A binder to this site on Ribonuclease P protein component 2, from the TACK group of archaea, faces a mixed surface. Helices, strands and loops present nonpolar side chains alongside glutamates, histidines and backbone groups. Covering nonpolar surface is generally favorable, but any polar group stripped of water needs a new partner. Here the binder is a nanobody (VHH).

Target sequence: MVKEVRWRYLIFHVHSPLSLKTEDLKVALKNHLRTFLGTYGLSKNPFRLMAYDEESKLGILKCPHRSLEVIKVALALLSTINGEPSAIHVVKVSGTLKKAKSKASQLAEKLKFRWNELEAGMKKPSQATEV

Starting nanobody sequence: EVQLVESGGGLVQPGGSLTLSCAASGFTFSGRVAAWYRQAPGKKRELVAGINSGGVAIYMDSVKGRFTISRDNAKNSVYLQMNSLRAEDTAVYYCATFTWDYVGGIIPVRYVLWGQGTLVTVSS

Folding the sequences together gives this model.
């Protein structure tokens, strides 16, 4: 009997002043998760970066469904990448890679459209502010 | 008005226990990730534990098995139970939470709200 592994695909957006290459993001994610899980914990909560678009900063992370909430909490707590203030926003979770890629493509087009609209004469986005 | 208020810090002997509390006012913890950080003298602030709205928690390796983060949505509060305290746990402990806003309705921006901190000293 093959043990059942139910996969989940996290569609996420990286918010950072850095222009990260896919390999740099892989390292940053692994290092961040190692802080809380350790080497053994990483083996029990495996994850894999399935796709990352360096222009839109959208990516897809694969993990077992049992690891989903742990990984989501860890990503929500990320505050720096290479010393720069950064964040990762998990936008959606899908049950298949196909649906995740479709959603990521839709989001990439929305971000491109919104950015073009801002360049065409709208004000620049405001800086993060105190509440 | 929006704020986080920590309490429960103090002086404790090695092996002792403390419970830190973090109460939110002006907003609700519901739907948000909350976390405890600490900063020892001369060191960078480091993440200790985090918890999501559903109660799933993560911990840094050095506190696993000794510390427990929890939340009580009815009291709009987050807690850190610290057991088997060691001298190395001496630090100012900060409560934090995270939210997203959309500037101009388009660009997501993350806000981090911090408490003022509460001092924990572990000393014989």
């Amino acid at each position: 009997m093959v043990k059942e592994v139910r996969w989940r695909y996290l569609i996420f957006h990286v918010h950072s002043p850095l222009s990260l290459k896919t390999e740099d993001l892989k390292v940053a994610l692994k290092n961040h998760l190692r802080t809380f899980l350790g080497t053994y914990g990483l083996s029990k909560n495996p994850f894999r970066l399935m796709a990352y678009d360096e222009e839109s900063k959208l990516g897809i992370l694969k993990c077992p469904h049992r690891s989903l909430e742990v990984i989501k909490v860890a990503l929500a707590l990320l505050s720096t990448i290479n010393g720069e203030p950064s964040a990762i926003h998990v936008v959606k979770v899908s049950g298949t890679l196909k649906k995740a890629k479709s959603k990521a493509s839709q989001l990439a087009e929305k971000l491109k459209f919104r950015w073009n609209e801002l360049e065409a004469g709208m004000k620049k986005p405001s800086q993060a502010t105190e509440v | 008005e929006v704020q986080l208020v920590e309490s429960g810090g103090g002086l404790v002997q090695p092996g002792g226990s403390l419970t830190l509390s973090c109460a939110a006012s002006g907003f609700t913890f519901s739907g948000r990730v909350a976390a405890w950080y600490r900063q020892a003298p001369g060191k960078k602030r480091e993440l200790v534990a985090g918890i999501n709205s559903g109660g799933v928690a993560i911990y840094m390796d050095s506190v696993k098995g000794r510390f427990t983060i929890s939340r009580d949505n009815a009291k709009n509060s987050v807690y850190l139970q610290m057991n088997s305290l060691r001298a190395e746990d001496t630090a100012v402990y900060y409560c934090a939470t995270f939210t997203w806003d959309y500037v101009g309705g388009i660009i997501p921006v993350r806000y981090v709200l911090w408490g003022q901190g509460t001092l924990v000293t572990v000393s014989s």

All structures and binding outcomes below come from computation, and none has been measured. Residues are numbered sequentially along each chain, without an antibody numbering scheme. Target residues are always labelled as such, and all others belong to the nanobody. Each design is compared with the parent sequence, meaning the best one up to that point.

## Design 1: F29I and G54K

With F29I in CDR1 and G54K in CDR2, predicted affinity increases greatly. The starting nanobody cannot be placed reliably on the target, so there are no earlier contacts to compare. In the new complex, K54 lies against target E69 and forms a salt bridge with it, while I29 has no consistent partner. The charge pair is the likelier source of the gain, although this design alone cannot separate the substitutions. Both are carried forward.

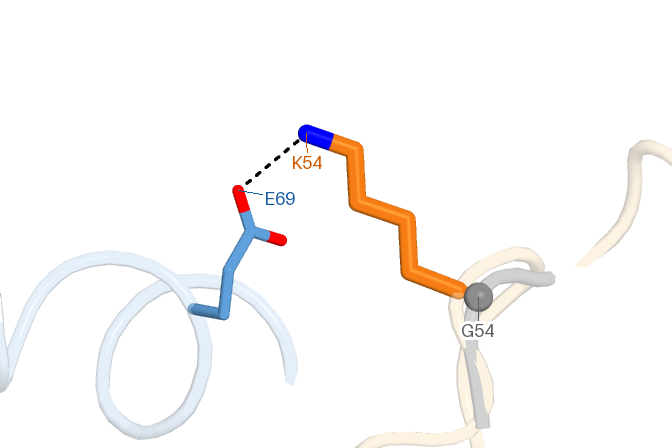
G54K beside target E69, with the old residue in gray, the new side chain in orange and the target in blue. Here and below, any dashes link polar atoms that lie close in one sampled model; some don't hold up in repeat predictions, and the text doesn't count them.

## Design 2: G104L and R110K

The CDR3 pair G104L and R110K leaves predicted affinity about the same. L104 reaches target L118, where glycine has no lasting contact, and framework M60 picks up target T35. K110 does what arginine does, hydrogen bonding to the backbone of target A76 and L78 and resting against target A87. Either cationic donor seems able to serve here, though opposing effects of the substitutions could be cancelling. The parent sequence is unchanged.

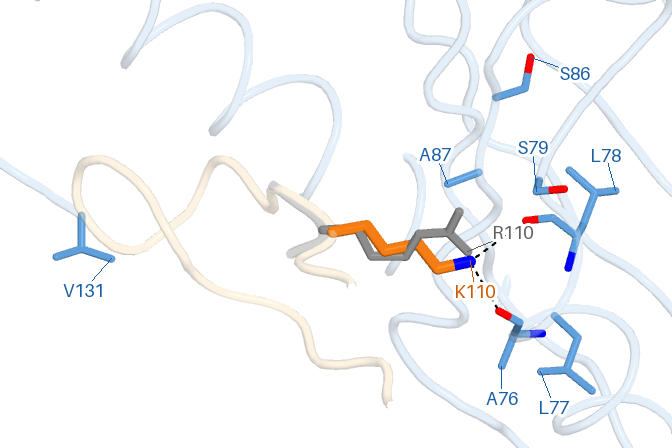
R110K among target A76, L77, L78, S79, S86, A87 and V131.

## Design 3: F98W

F98W, in CDR3, is strongly disfavored by the calculation. F98 sits against target L77, and tryptophan keeps that contact while adding target A76. Elsewhere, V33 loses target L77 and I107 loses target W115. The larger indole may fit only by shifting its surroundings, so touching more of the target need not mean fitting it better. F98 stays.

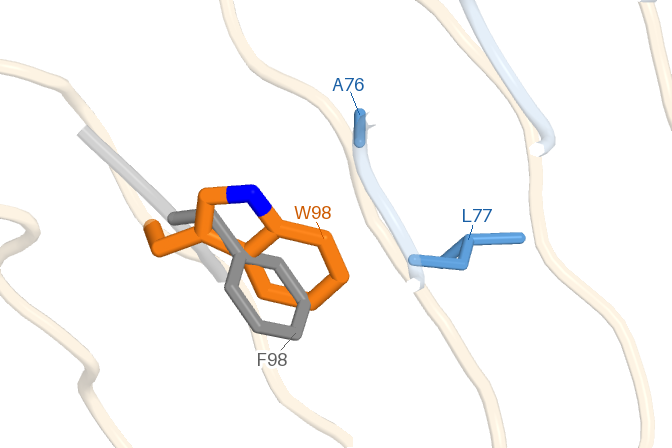
F98W next to target A76 and L77.

## Design 4: V109G

Predicted affinity decreases with V109G in CDR3. Valine has no persistent target contact, and glycine only grazes target H15, so the contacts do not explain the loss. One possibility is that the branched valine stiffens the loop beside R110, whereas glycine loosens it. The substitution is dropped.

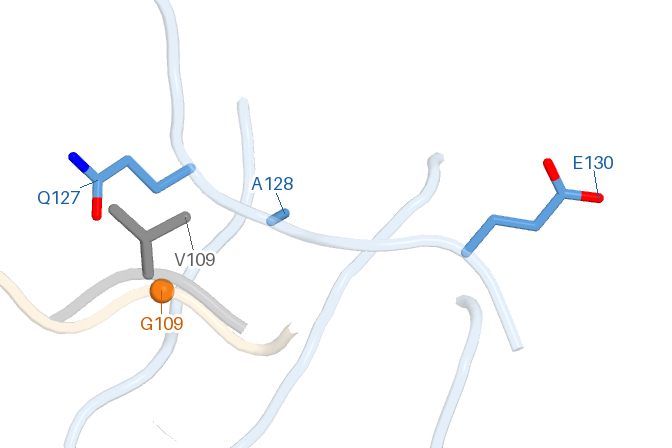
V109G, shown with target Q127, A128 and E130.

## Design 5: N52D

N52D, in CDR2, is predicted to be very harmful. N52 hydrogen bonds to target E69 and lies against target V73. Aspartate has nearly the same shape and keeps the valine contact, but it replaces a hydrogen bond donor with a negative charge close to the glutamate. K54 also loses its packing against target E69. Repulsion between the carboxylates probably unsettles this whole polar cluster, and N52 is retained.

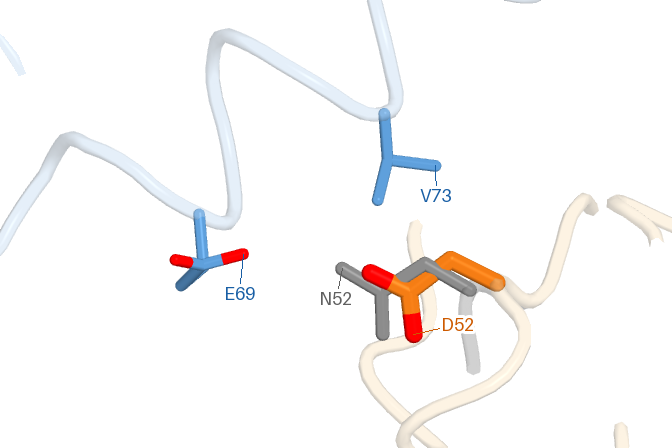
N52D with target E69 and V73.

## Design 6: G50L

The CDR2 substitution G50L brings a large decrease in predicted affinity. G50 makes only glancing contact with target V73 and L77, and the leucine variant has no dependable docking geometry. A greasy side chain might seem suited to these neighbors, but the helix probably approaches too closely to leave room for it. The parent sequence keeps glycine.

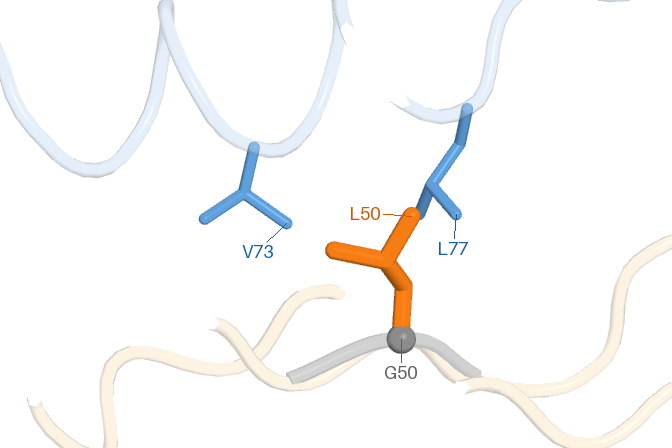
G50L near target V73 and L77, with the variant laid onto the pose of the parent sequence.

## Design 7: K54G

K54G restores the starting residue, and the calculation strongly disfavors it. The salt bridge and packing with target E69 disappear, and glycine offers no stable contact in their place. Because I29 is still present, this design isolates the lysine and shows that F29I alone does not sustain the predicted gain of design 1. K54 remains.

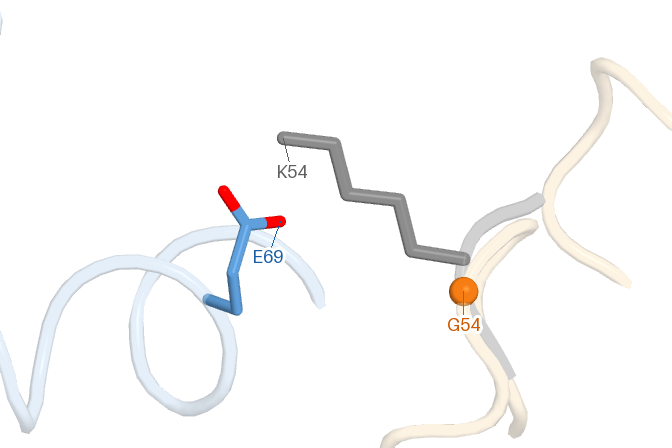
K54G beside target E69.

## Design 8: K54Y and I58V

Together, K54Y and I58V in CDR2 are predicted to be highly harmful. In the parent sequence, K54 pairs with target E69, while I58 nestles among target F36, V73, A74 and L77. The variant cannot be positioned with confidence. Tyrosine removes the positive charge and valine trims a carbon from a hydrophobic contact. Design 7 suggests that losing lysine could be enough, so the effect of valine is unresolved. Neither is kept.

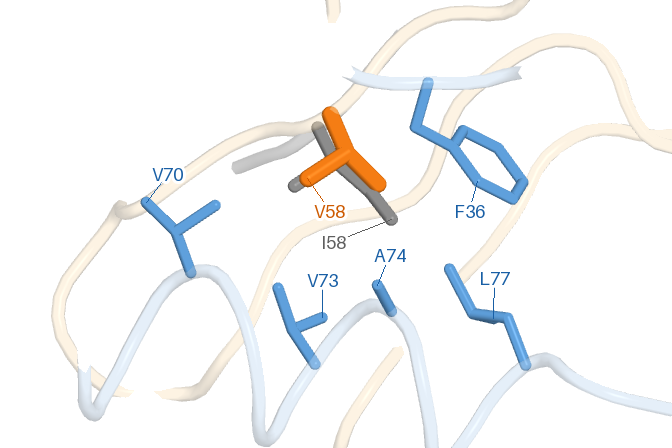
I58V among target F36, V70, V73, A74 and L77.

## Design 9: I58L

Predicted affinity increases with I58L. Leucine keeps the contacts with target F36, V73 and A74 but gives up target L77. M60 gains target T35, while V33 loses target L77 and I107 loses target W115. Leucine and isoleucine are isomers, so the benefit plausibly comes from shape, with a branch farther from the backbone suiting this patch better. The same V33 and I107 contacts vanish in design 3, which suggests that they alone do not explain the decrease there. L58 enters the parent sequence.

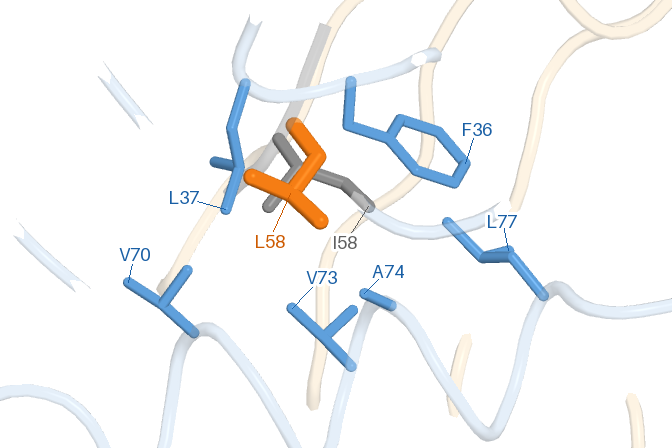
I58L among target F36, L37, V70, V73, A74 and L77.

## Design 10: G105S

G105S, in CDR3, is predicted to be harmless, with no clear benefit. Neither glycine nor serine holds a contact with the target, consistent with a loop position that can accept a small polar group but offers it no partner. The substitution is not carried forward.

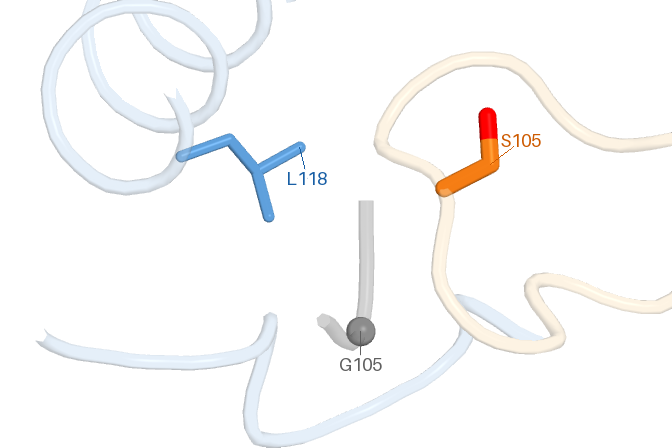
G105S and target L118, with the old binder laid onto the new pose.

## Design 11: I107G

Predicted affinity hardly moves with I107G in CDR3. Isoleucine only brushes target R114 and L118, and glycine is similarly loose against target H13, H15 and L111. Nearby, P108 gains target H13 as W100 loses target H15. The loop appears to exchange one set of modest contacts for another. I107 stays in the parent sequence.

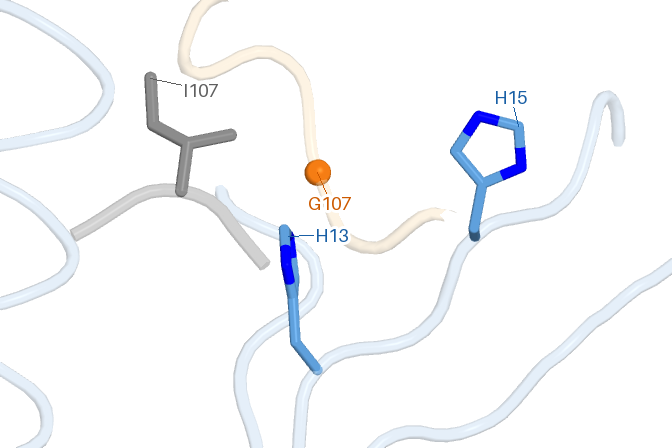
I107G near target H13 and H15, with the old binder laid onto the new pose.

## Design 12: Y59V

The calculation disfavors Y59V in CDR2. Both residues make only marginal contact with target F36, so the interface offers no direct explanation. The tyrosine ring may instead support the nanobody segment that presents L58 and M60. Y59 is retained.

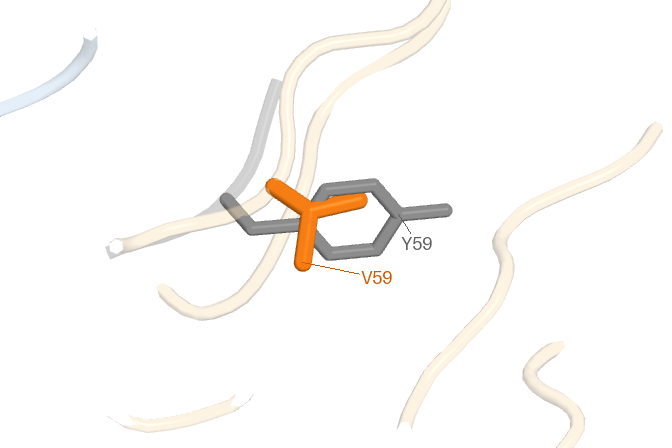
Y59V, with no target residue close enough to be drawn.

## Design 13: L58I and I107G

When L58I is combined with I107G, predicted affinity decreases sharply. I58 regains target L77 alongside target F36, V73 and A74. G107 has no regular partner, and W100 again loses target H15. Designs 9 and 11 point toward the return to isoleucine as the main cost, but the size of the drop suggests that a more flexible CDR3 may add to it. Both substitutions are discarded.

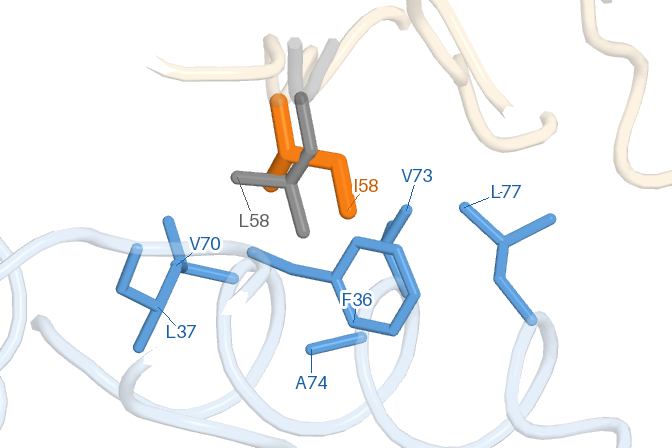
L58I among target F36, L37, V70, V73, A74 and L77.

## Design 14: L58M

L58M is predicted to be strongly harmful. Methionine keeps the leucine contacts with target F36, V73 and A74 and extends to target L37. In CDR3, V103 gains target P125 while W100 loses target I88. The flexible, unbranched chain may cost more to immobilize, or may shift the nanobody slightly. As with isoleucine, a wider reach does not improve the prediction, and L58 stays.

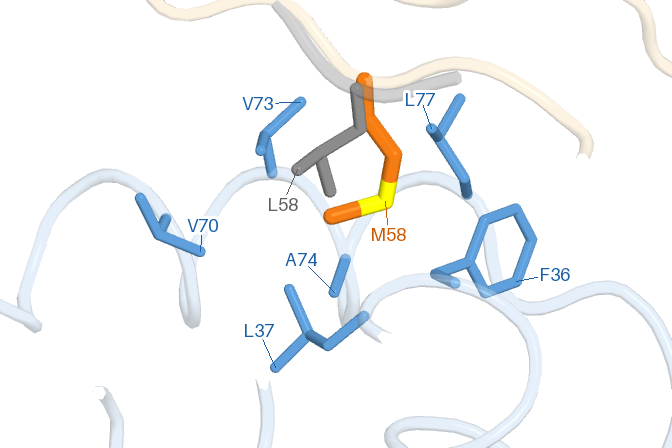
L58M among target F36, L37, V70, V73, A74 and L77.

## Design 15: Y102E

Y102E, in CDR3, is favored by the calculation. Tyrosine just skims target H89, glutamate has no sustained target contact, and P108 loses target H15. These changes do not account for the gain. A charged residue may simply suit a water-facing position better than an aromatic ring with little to cover. E102 is carried forward.

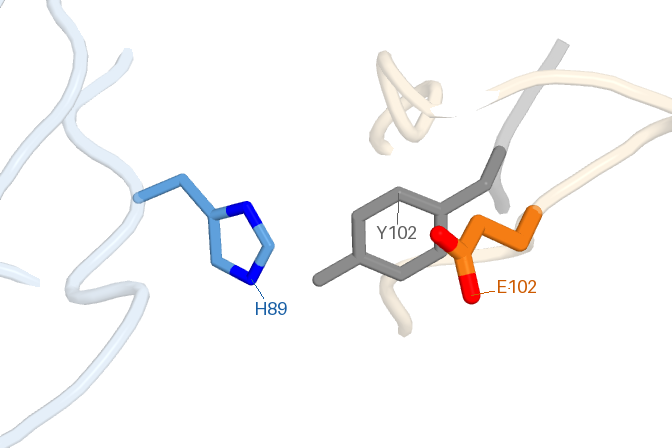
Y102E near target H89.

## What the predictions favor

The best sequence overall is design 15, carrying F29I, G54K, I58L and Y102E. Its predicted affinity is far above that of the start, and its interface is modelled with confidence.

Final nanobody sequence: EVQLVESGGGLVQPGGSLTLSCAASGFTISGRVAAWYRQAPGKKRELVAGINSKGVALYMDSVKGRFTISRDNAKNSVYLQMNSLRAEDTAVYYCATFTWDEVGGIIPVRYVLWGQGTLVTVSS

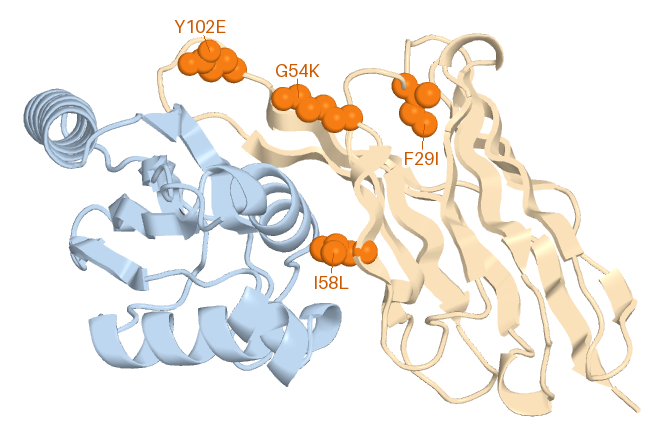
The final complex, with the target in pale blue, the nanobody in pale orange and the side chains that differ from the start as orange spheres.

Around target E69, the predictions favor a positive side chain at nanobody position 54 and a neutral hydrogen bond donor at 52. On the nonpolar helical surface, they favor a close match of shape. Leucine at 58 is preferred over isoleucine or methionine against target F36, V73 and A74, phenylalanine at 98 over tryptophan against target L77, and glycine at 50 over leucine. V33, L47, V56 and M60 extend this hydrophobic cover, and K64 hydrogen bonds to the backbone of target F36, although none of these is varied.

Along the target strands, W100 covers target H15, A87, I88 and H89, and P108 also meets target H89. Position 110 supplies a donor to the backbone of target A76 and L78, a role that both arginine and lysine fill in the models. Parts of CDR3 are more forgiving, with glutamate favored at 102 and single substitutions tolerated at 105 and 107.

The predictions argue against placing negative charge beside target E69, removing its lysine partner, or adding bulk at 50 or 98. They also favor keeping Y59 and V109, which appear to matter despite making little or no contact with the target.